Side-chain replacements in a minibinder directed at an endonuclease

This site on the endonuclease is rich in arginine and lysine, interspersed with aromatic and aliphatic residues across helices and loops. A binder must accommodate these long, charged side chains and compensate them for any water it displaces.

Target sequence: MTRINVVPPSELHDKHLLAEYRELPRVFGASKKWHARGGRVRDLPKTYRLGKGHVLFFYDKLQFCFSRQMAIYKECKRRGFNVQYAPSHDLIGWAPNYLLGNYLPTRAALRINRQRIRERLATMKA

Starting sequence of the 82-residue helical minibinder: DKFIEKIWNIMNAIIMASEKELLELFDEFDDALAKKLGKKLSPTILAELMEEFWDLVDEHEENGMTFEEFEKIALKVLKEYQ

The two are predicted to dock like this:
């Protein structure tokens, strides 16, 4: 399972959408702890990747993550899922501006993410 | 190995954790590593290790992972940080 997708939420299977709804918000607490311990943006991965550093890449892109959580929430509601909580601004209100980065997925990131989604769908049909 | 067993239990607890519980478990993970290695790791390395162990347990959740399977892989991961 990919914890943070970069494809539009509408492309996600119901199970993957709900999984991301649960998993994506964990980035905010993880980044907060890392920052409080003196984490440096220079040490973060530079590109979207799967595996090592997947979530870590987003630690300074918290505006992207917040906007994406809202989009995930709205897509869940559109599909009729019983999701109770829209993301709260408290998730990022602690963050200094340099961690509130946005992110525009590259063609390479989208290709990597779509390929993993296809792979995950294939294992689900069993 | 009591250390690997502790890490295993922390990672399994993280799967089910609320945000508040998650922050406490991150602290517990960091403290366990510092004690085991006898040194402080950078916050970025700690976050990287957390993610690797988290992925290890989570990726095998559906099919189950035995403690022995986790231990074998976890020891290989830790060797790269010693």

All structures and outcomes described here are model predictions, not experimental results. Each trial modifies the parent, meaning the best design so far, and replacements always refer to binder positions.

In trial 1, I14Y is predicted to be binding-neutral. Ile14, in binder helix 1, hydrogen-bonds through its backbone to target Arg26, whereas the tyrosine finds no lasting partner. That bond appears dispensable, and the starting design remains the parent.

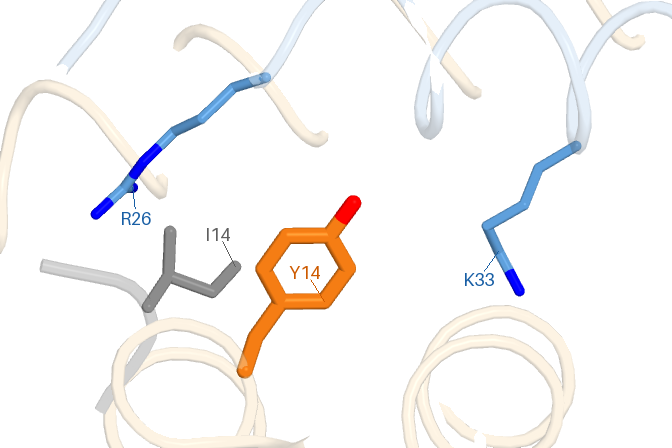
I14Y near target Arg26 and Lys33, with the old side chain gray, the new one orange and target residues blue. Dashes in these pictures mark polar contacts in a single prediction; a bond that most other predictions lack is treated as absent in the text.

Where E48D is made in trial 2, modelled affinity is preserved. The helix 3 glutamate rests against target Lys52, while the shorter aspartate forms a salt bridge with it and touches target Leu56. Binder Glu51 loses contact with target Gly53 and His54, perhaps offsetting that gain. The replacement is not kept.

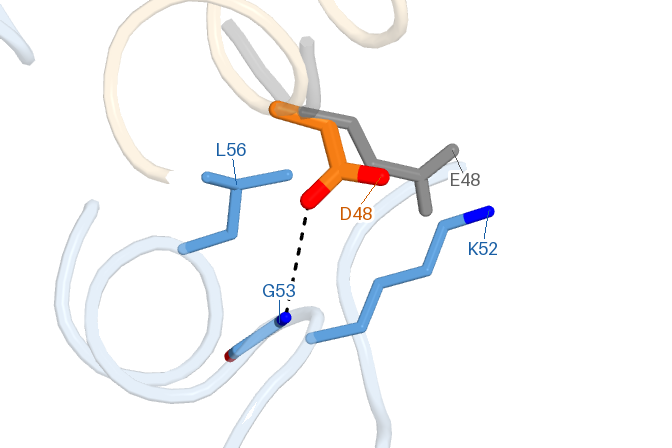
E48D beside target Lys52, Gly53 and Leu56.

In the W54S variant of trial 3, predicted binding is about as strong as in the parent, which is retained. The helix 3 tryptophan lies against target Arg3 and Arg26, while serine meets target Met1 instead. The large ring seems to bring little net benefit in this pose.

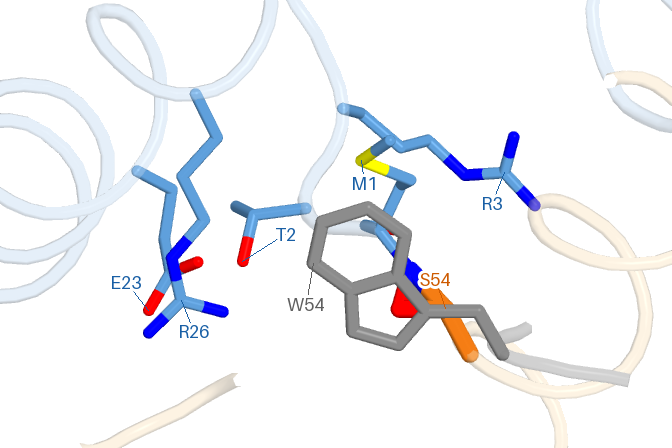
W54S with target Met1, Arg3 and Arg26.

Against the parent, P43L in trial 4 is expected to lose heavily on binding and is discarded. Pro43 of binder helix 3 nestles against target Arg37, Gly38 and Gly39. The variant cannot be placed reliably, but a plausible inference is that this turn suits a compact ring better than a projecting branched chain.

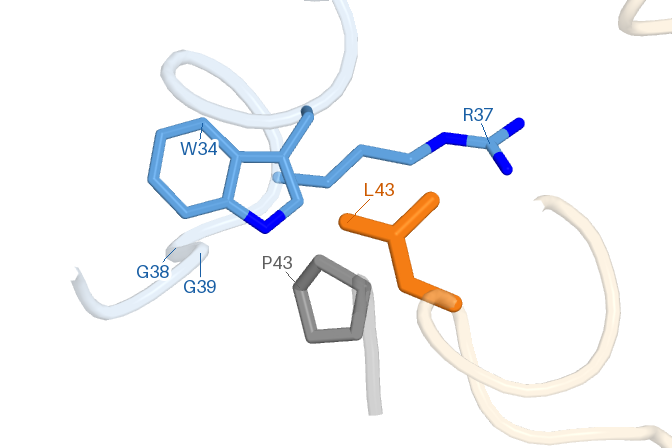
P43L beside target Trp34, Arg37, Gly38 and Gly39.

The D30S+E51K+E59V mutant of trial 5 is predicted to bind far less avidly than the parent and is dropped. In the parent, Asp30 pairs with target Arg37, Glu51 hydrogen-bonds to the target backbone from His54 to Leu56, and Glu59 has no regular partner. No dependable binding geometry emerges for the mutant. Removing acids and adding lysine probably suits this basic surface poorly, although no single replacement can be blamed.

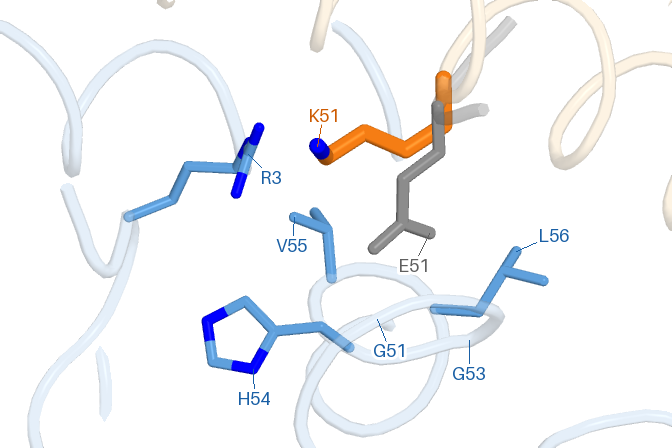
E51K near target Gly53, His54, Val55 and Leu56.

Computed binding after E51Q, in trial 6, remains comparable, and the parent stands. Glutamine trades the glutamate's hydrogen bonds with the target backbone for one to target Tyr59, while binder Asp55 and Asp58 lose their salt bridges to target Arg3. A negative charge thus appears unnecessary at position 51.

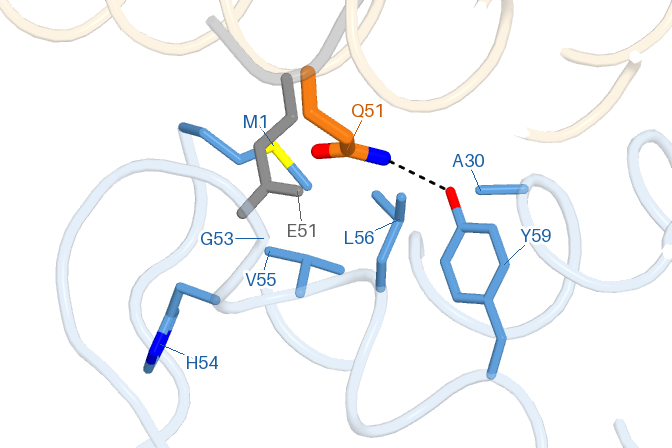
E51Q with target Met1, Val55, Leu56 and Tyr59.

In trial 7, E59D is modelled as binding-neutral and is not adopted. Neither acid engages the target persistently from this helix 3 position, which may explain why length matters little.

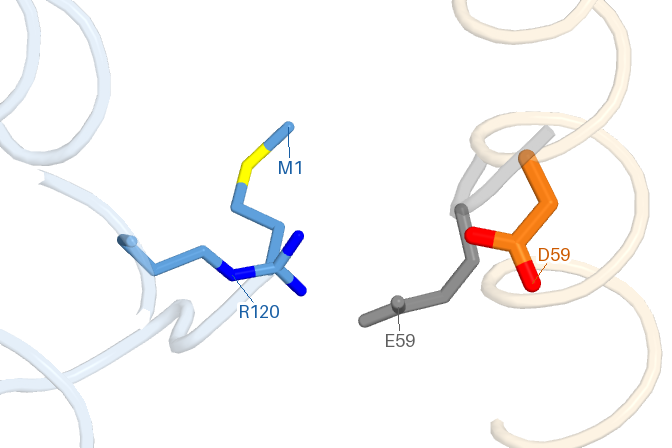
E59D with target Met1 and Arg120.

Where I15P is made in trial 8, predicted affinity holds steady. The backbone hydrogen bond from binder Ile15 to target Arg26 gives way to a glancing contact. Proline often disrupts helices, but this helix 1 position seems to tolerate it. The parent is unchanged.

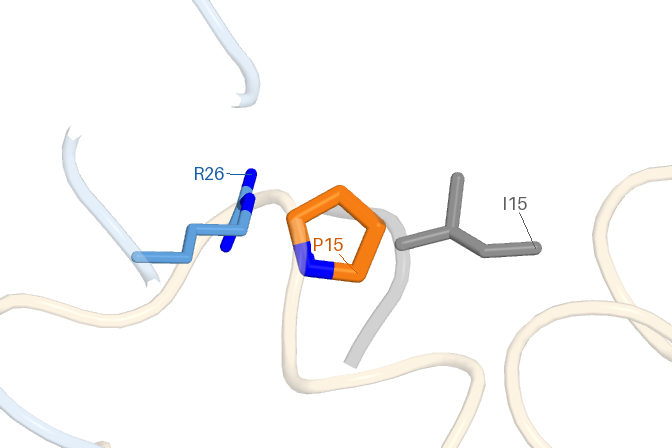
I15P near target Arg26.

In the T44L variant of trial 9, the modelled association is weaker than in the parent, so it is set aside. Thr44 in binder helix 3 hydrogen-bonds to target Trp34 and touches target Asp43 and Leu56. The variant's placement is uncertain, but the missing hydroxyl or the added bulk could be responsible.

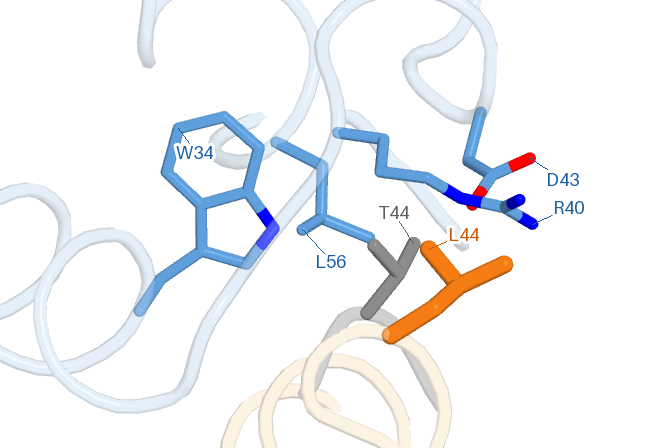
T44L among target Trp34, Asp43 and Leu56.

Against the parent, E51N+W54F+E61Q in trial 10 is predicted to win on binding by a wide margin. Along binder helix 3, Asn51 hydrogen-bonds to target Arg26 in place of the target backbone, Phe54 keeps a ring against Arg26 but leaves target Arg3, and position 61, previously unengaged, grazes target Arg22 and Glu23. The binder also shifts: its Ile14 and Ala17 backbones bond to target Arg22 and its Glu19 to target Tyr21, while its Asp27 and Glu52 lose salt bridges to target Arg37 and Lys52, respectively. The gain may come from this reseating and cannot be assigned to one replacement. The variant becomes the parent.

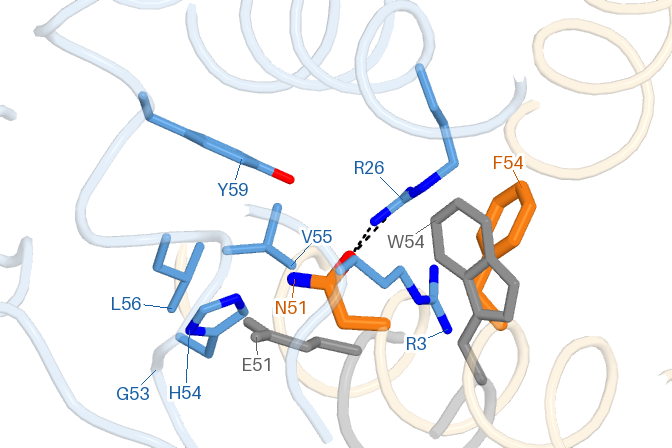
E51N+W54F with target Arg3, Arg26, Val55 and Tyr59.

The D27N+T44S+D55S mutant of trial 11 is expected to bind much less avidly than this parent and is rejected. Binder Asp27 forms a salt bridge to target Lys33, Thr44 bonds to target Trp34, and Asp55 touches target Met1. The mutant has no reliable pose. It lacks both charges and the threonine methyl group, any of which might matter.

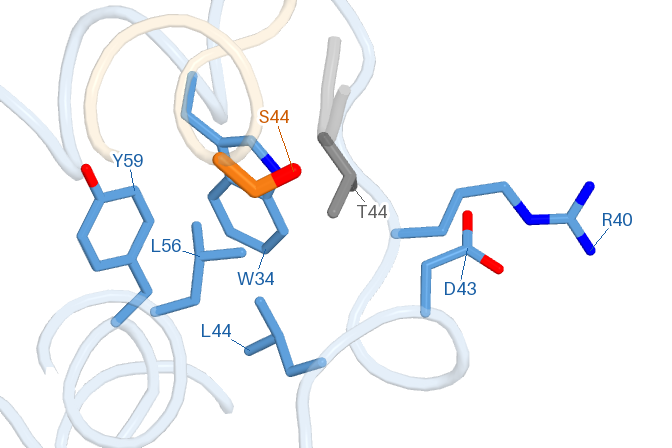
T44S laid onto the parent's pose, near target Trp34, Asp43 and Leu56.

Predicted binding after P43V, in trial 12, deteriorates sharply, and proline stays. Valine touches target Trp34 and Arg37 but abandons Gly38 and Gly39. The binder moves, losing its backbone bonds to target Arg22 and its hydrogen bond to target Tyr21. Together with the leucine result, this suggests that proline helps position the whole binder.

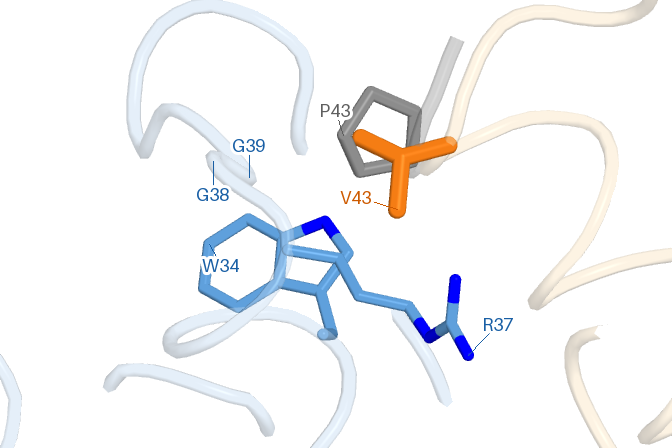
P43V beside target Trp34, Arg37, Gly38 and Gly39.

In trial 13, E19L is a large computed loss for binding and is not kept. Glu19 in binder helix 2 lies along the target loop from Val83 to Tyr85, hydrogen-bonding to target Tyr21 and the Gln84 backbone. A leucine side chain cannot accept these bonds, which may be why the variant finds no well-defined pose.

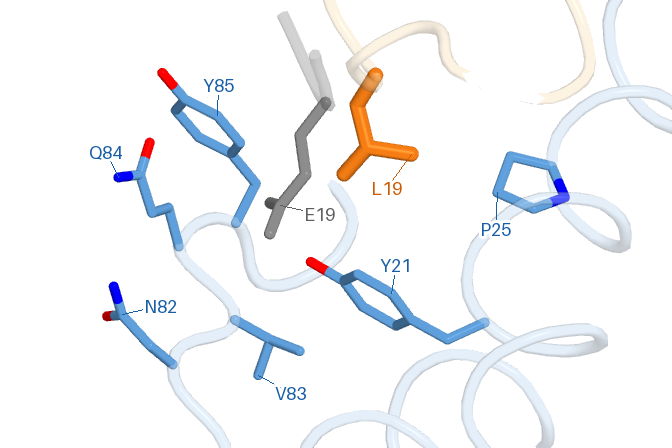
E19L laid onto the parent's pose, near target Tyr21, Val83, Gln84 and Tyr85.

Where D27H+E48D+Q61N is made in trial 14, predicted affinity falls steeply, and the parent stands. Its Asp27 pairs with target Lys33, its Glu48 bonds to the backbone of target Gly53, and its Gln61 only brushes the surface. The variant cannot be positioned with confidence. Loss of Asp27 is a suspect shared with trial 11, but neither trial isolates it, and the earlier tolerance of E48D applies to a different pose.

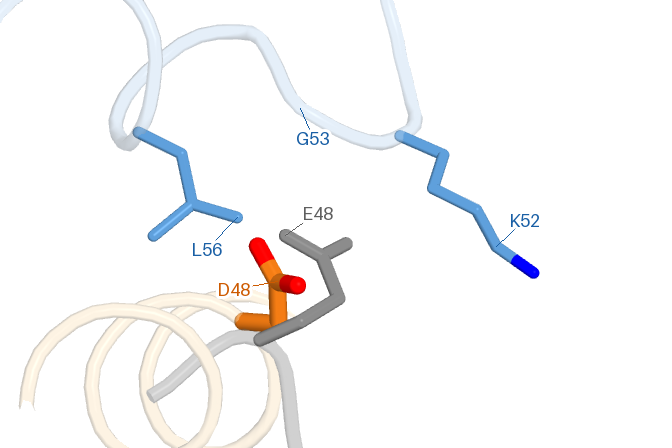
E48D laid onto the parent's pose, near target Lys52, Gly53 and Leu56.

In the F26Y variant of trial 15, predicted binding is stronger than in the parent. The helix 2 ring still lies against target Arg26, and the tyrosine adds a hydrogen bond to the backbone of target Arg22. The hydroxyl probably supplies a polar anchor without sacrificing aromatic packing. This variant becomes the parent.

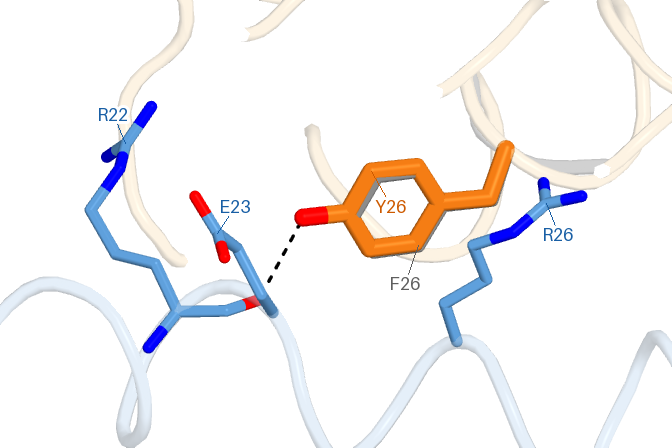
F26Y with target Arg22, Glu23 and Arg26.

Against that parent, D30N+E48Q+F54L in trial 16 is expected to lose substantially on binding and is discarded. Asn30 touches target Arg37 instead of forming the aspartate's salt bridge to target Arg26, and Leu54 scarcely reaches Arg26, where the phenylalanine rests. Gln48 retains the bond to target Gly53. The binder shifts, giving up hydrogen bonds to target Tyr21 and Arg22. A loosened hold on Arg26 is a plausible cause, though the replacements are not separated.

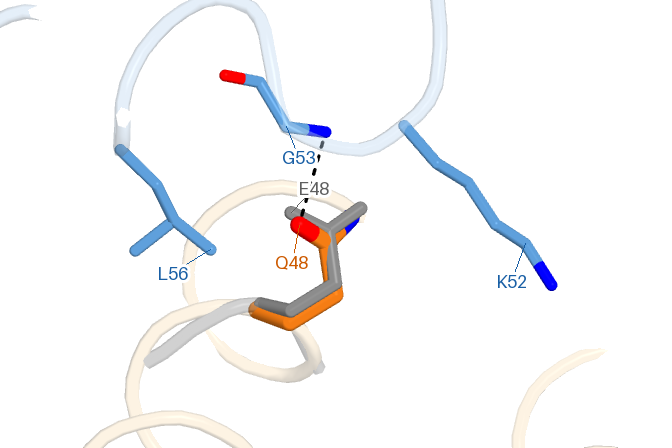
E48Q beside target Lys52, Gly53 and Leu56.

The M50Q mutant of trial 17 is predicted to bind more avidly than the parent and succeeds it. The helix 3 methionine skims target Arg26 and Arg37, while glutamine skims only Arg26. An amide may suit these charged surroundings, but the contacts do not explain the gain.

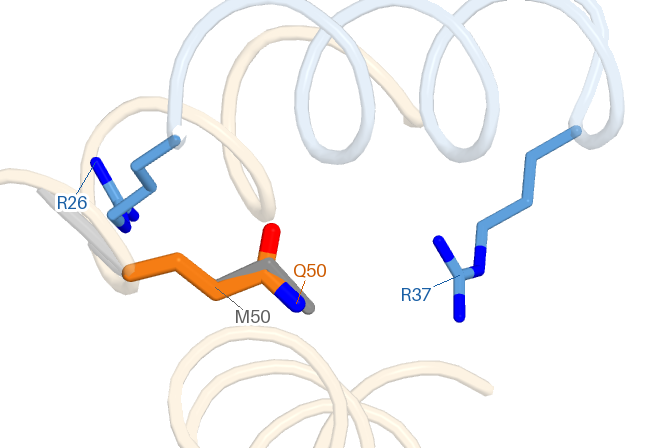
M50Q near target Arg26 and Arg37.

Modelled binding after Q61I, in trial 18, remains comparable, and glutamine is retained. Either side chain makes only marginal contact with target Glu23, consistent with a tolerant position at the interface edge.

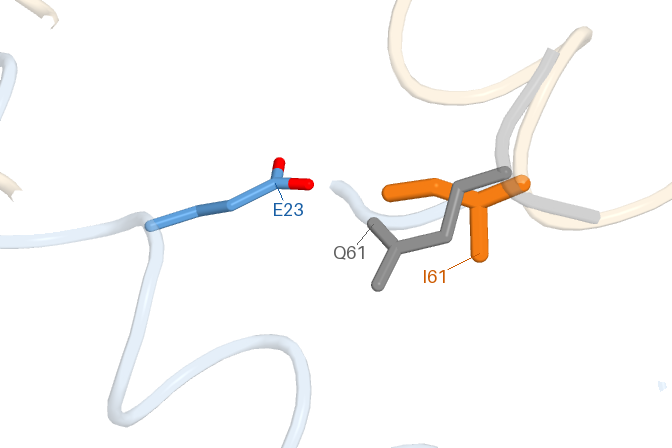
Q61I near target Glu23.

The best design is that of trial 17, which carries F26Y+M50Q+E51N+W54F+E61Q and is predicted to bind far better than the starting design.

Final sequence: DKFIEKIWNIMNAIIMASEKELLELYDEFDDALAKKLGKKLSPTILAELQNEFFDLVDEHQENGMTFEEFEKIALKVLKEYQ

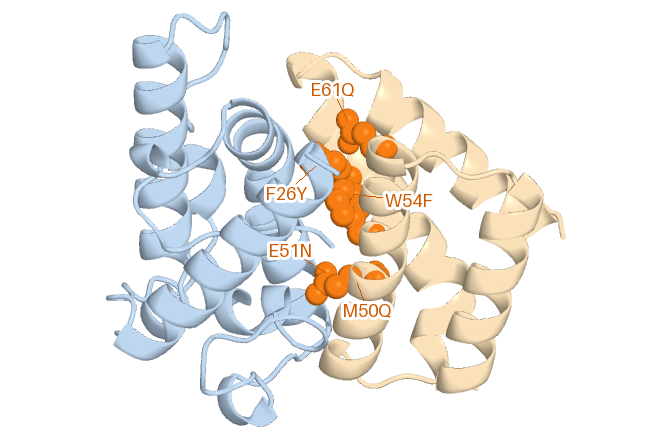
The final complex, with the target pale blue, the binder pale orange and side chains that differ from the start as orange spheres.

The predictions favor a binder that surrounds target Arg26 with aromatic and polar partners, here Tyr26, Phe54, Asp30 and Asn51. Of these, only the tyrosine, which also bonds to the backbone of target Arg22, has an individually isolated benefit. Nearby, glutamine is preferred to methionine at binder position 50.

On the flanks, they favor a hydrogen-bond acceptor at binder position 19 for target Tyr21 and the Gln84 loop, proline at 43 against the target's glycine turn, and a small hydroxyl-bearing residue at 44 for target Trp34. An acid at 27 facing target Lys33 has less direct support. Binder positions 59 and 61 tolerate the single replacements tried. The changes to avoid are branched hydrophobic residues at 19, 43 or 44, and combinations that strip acids from the face meeting this basic site.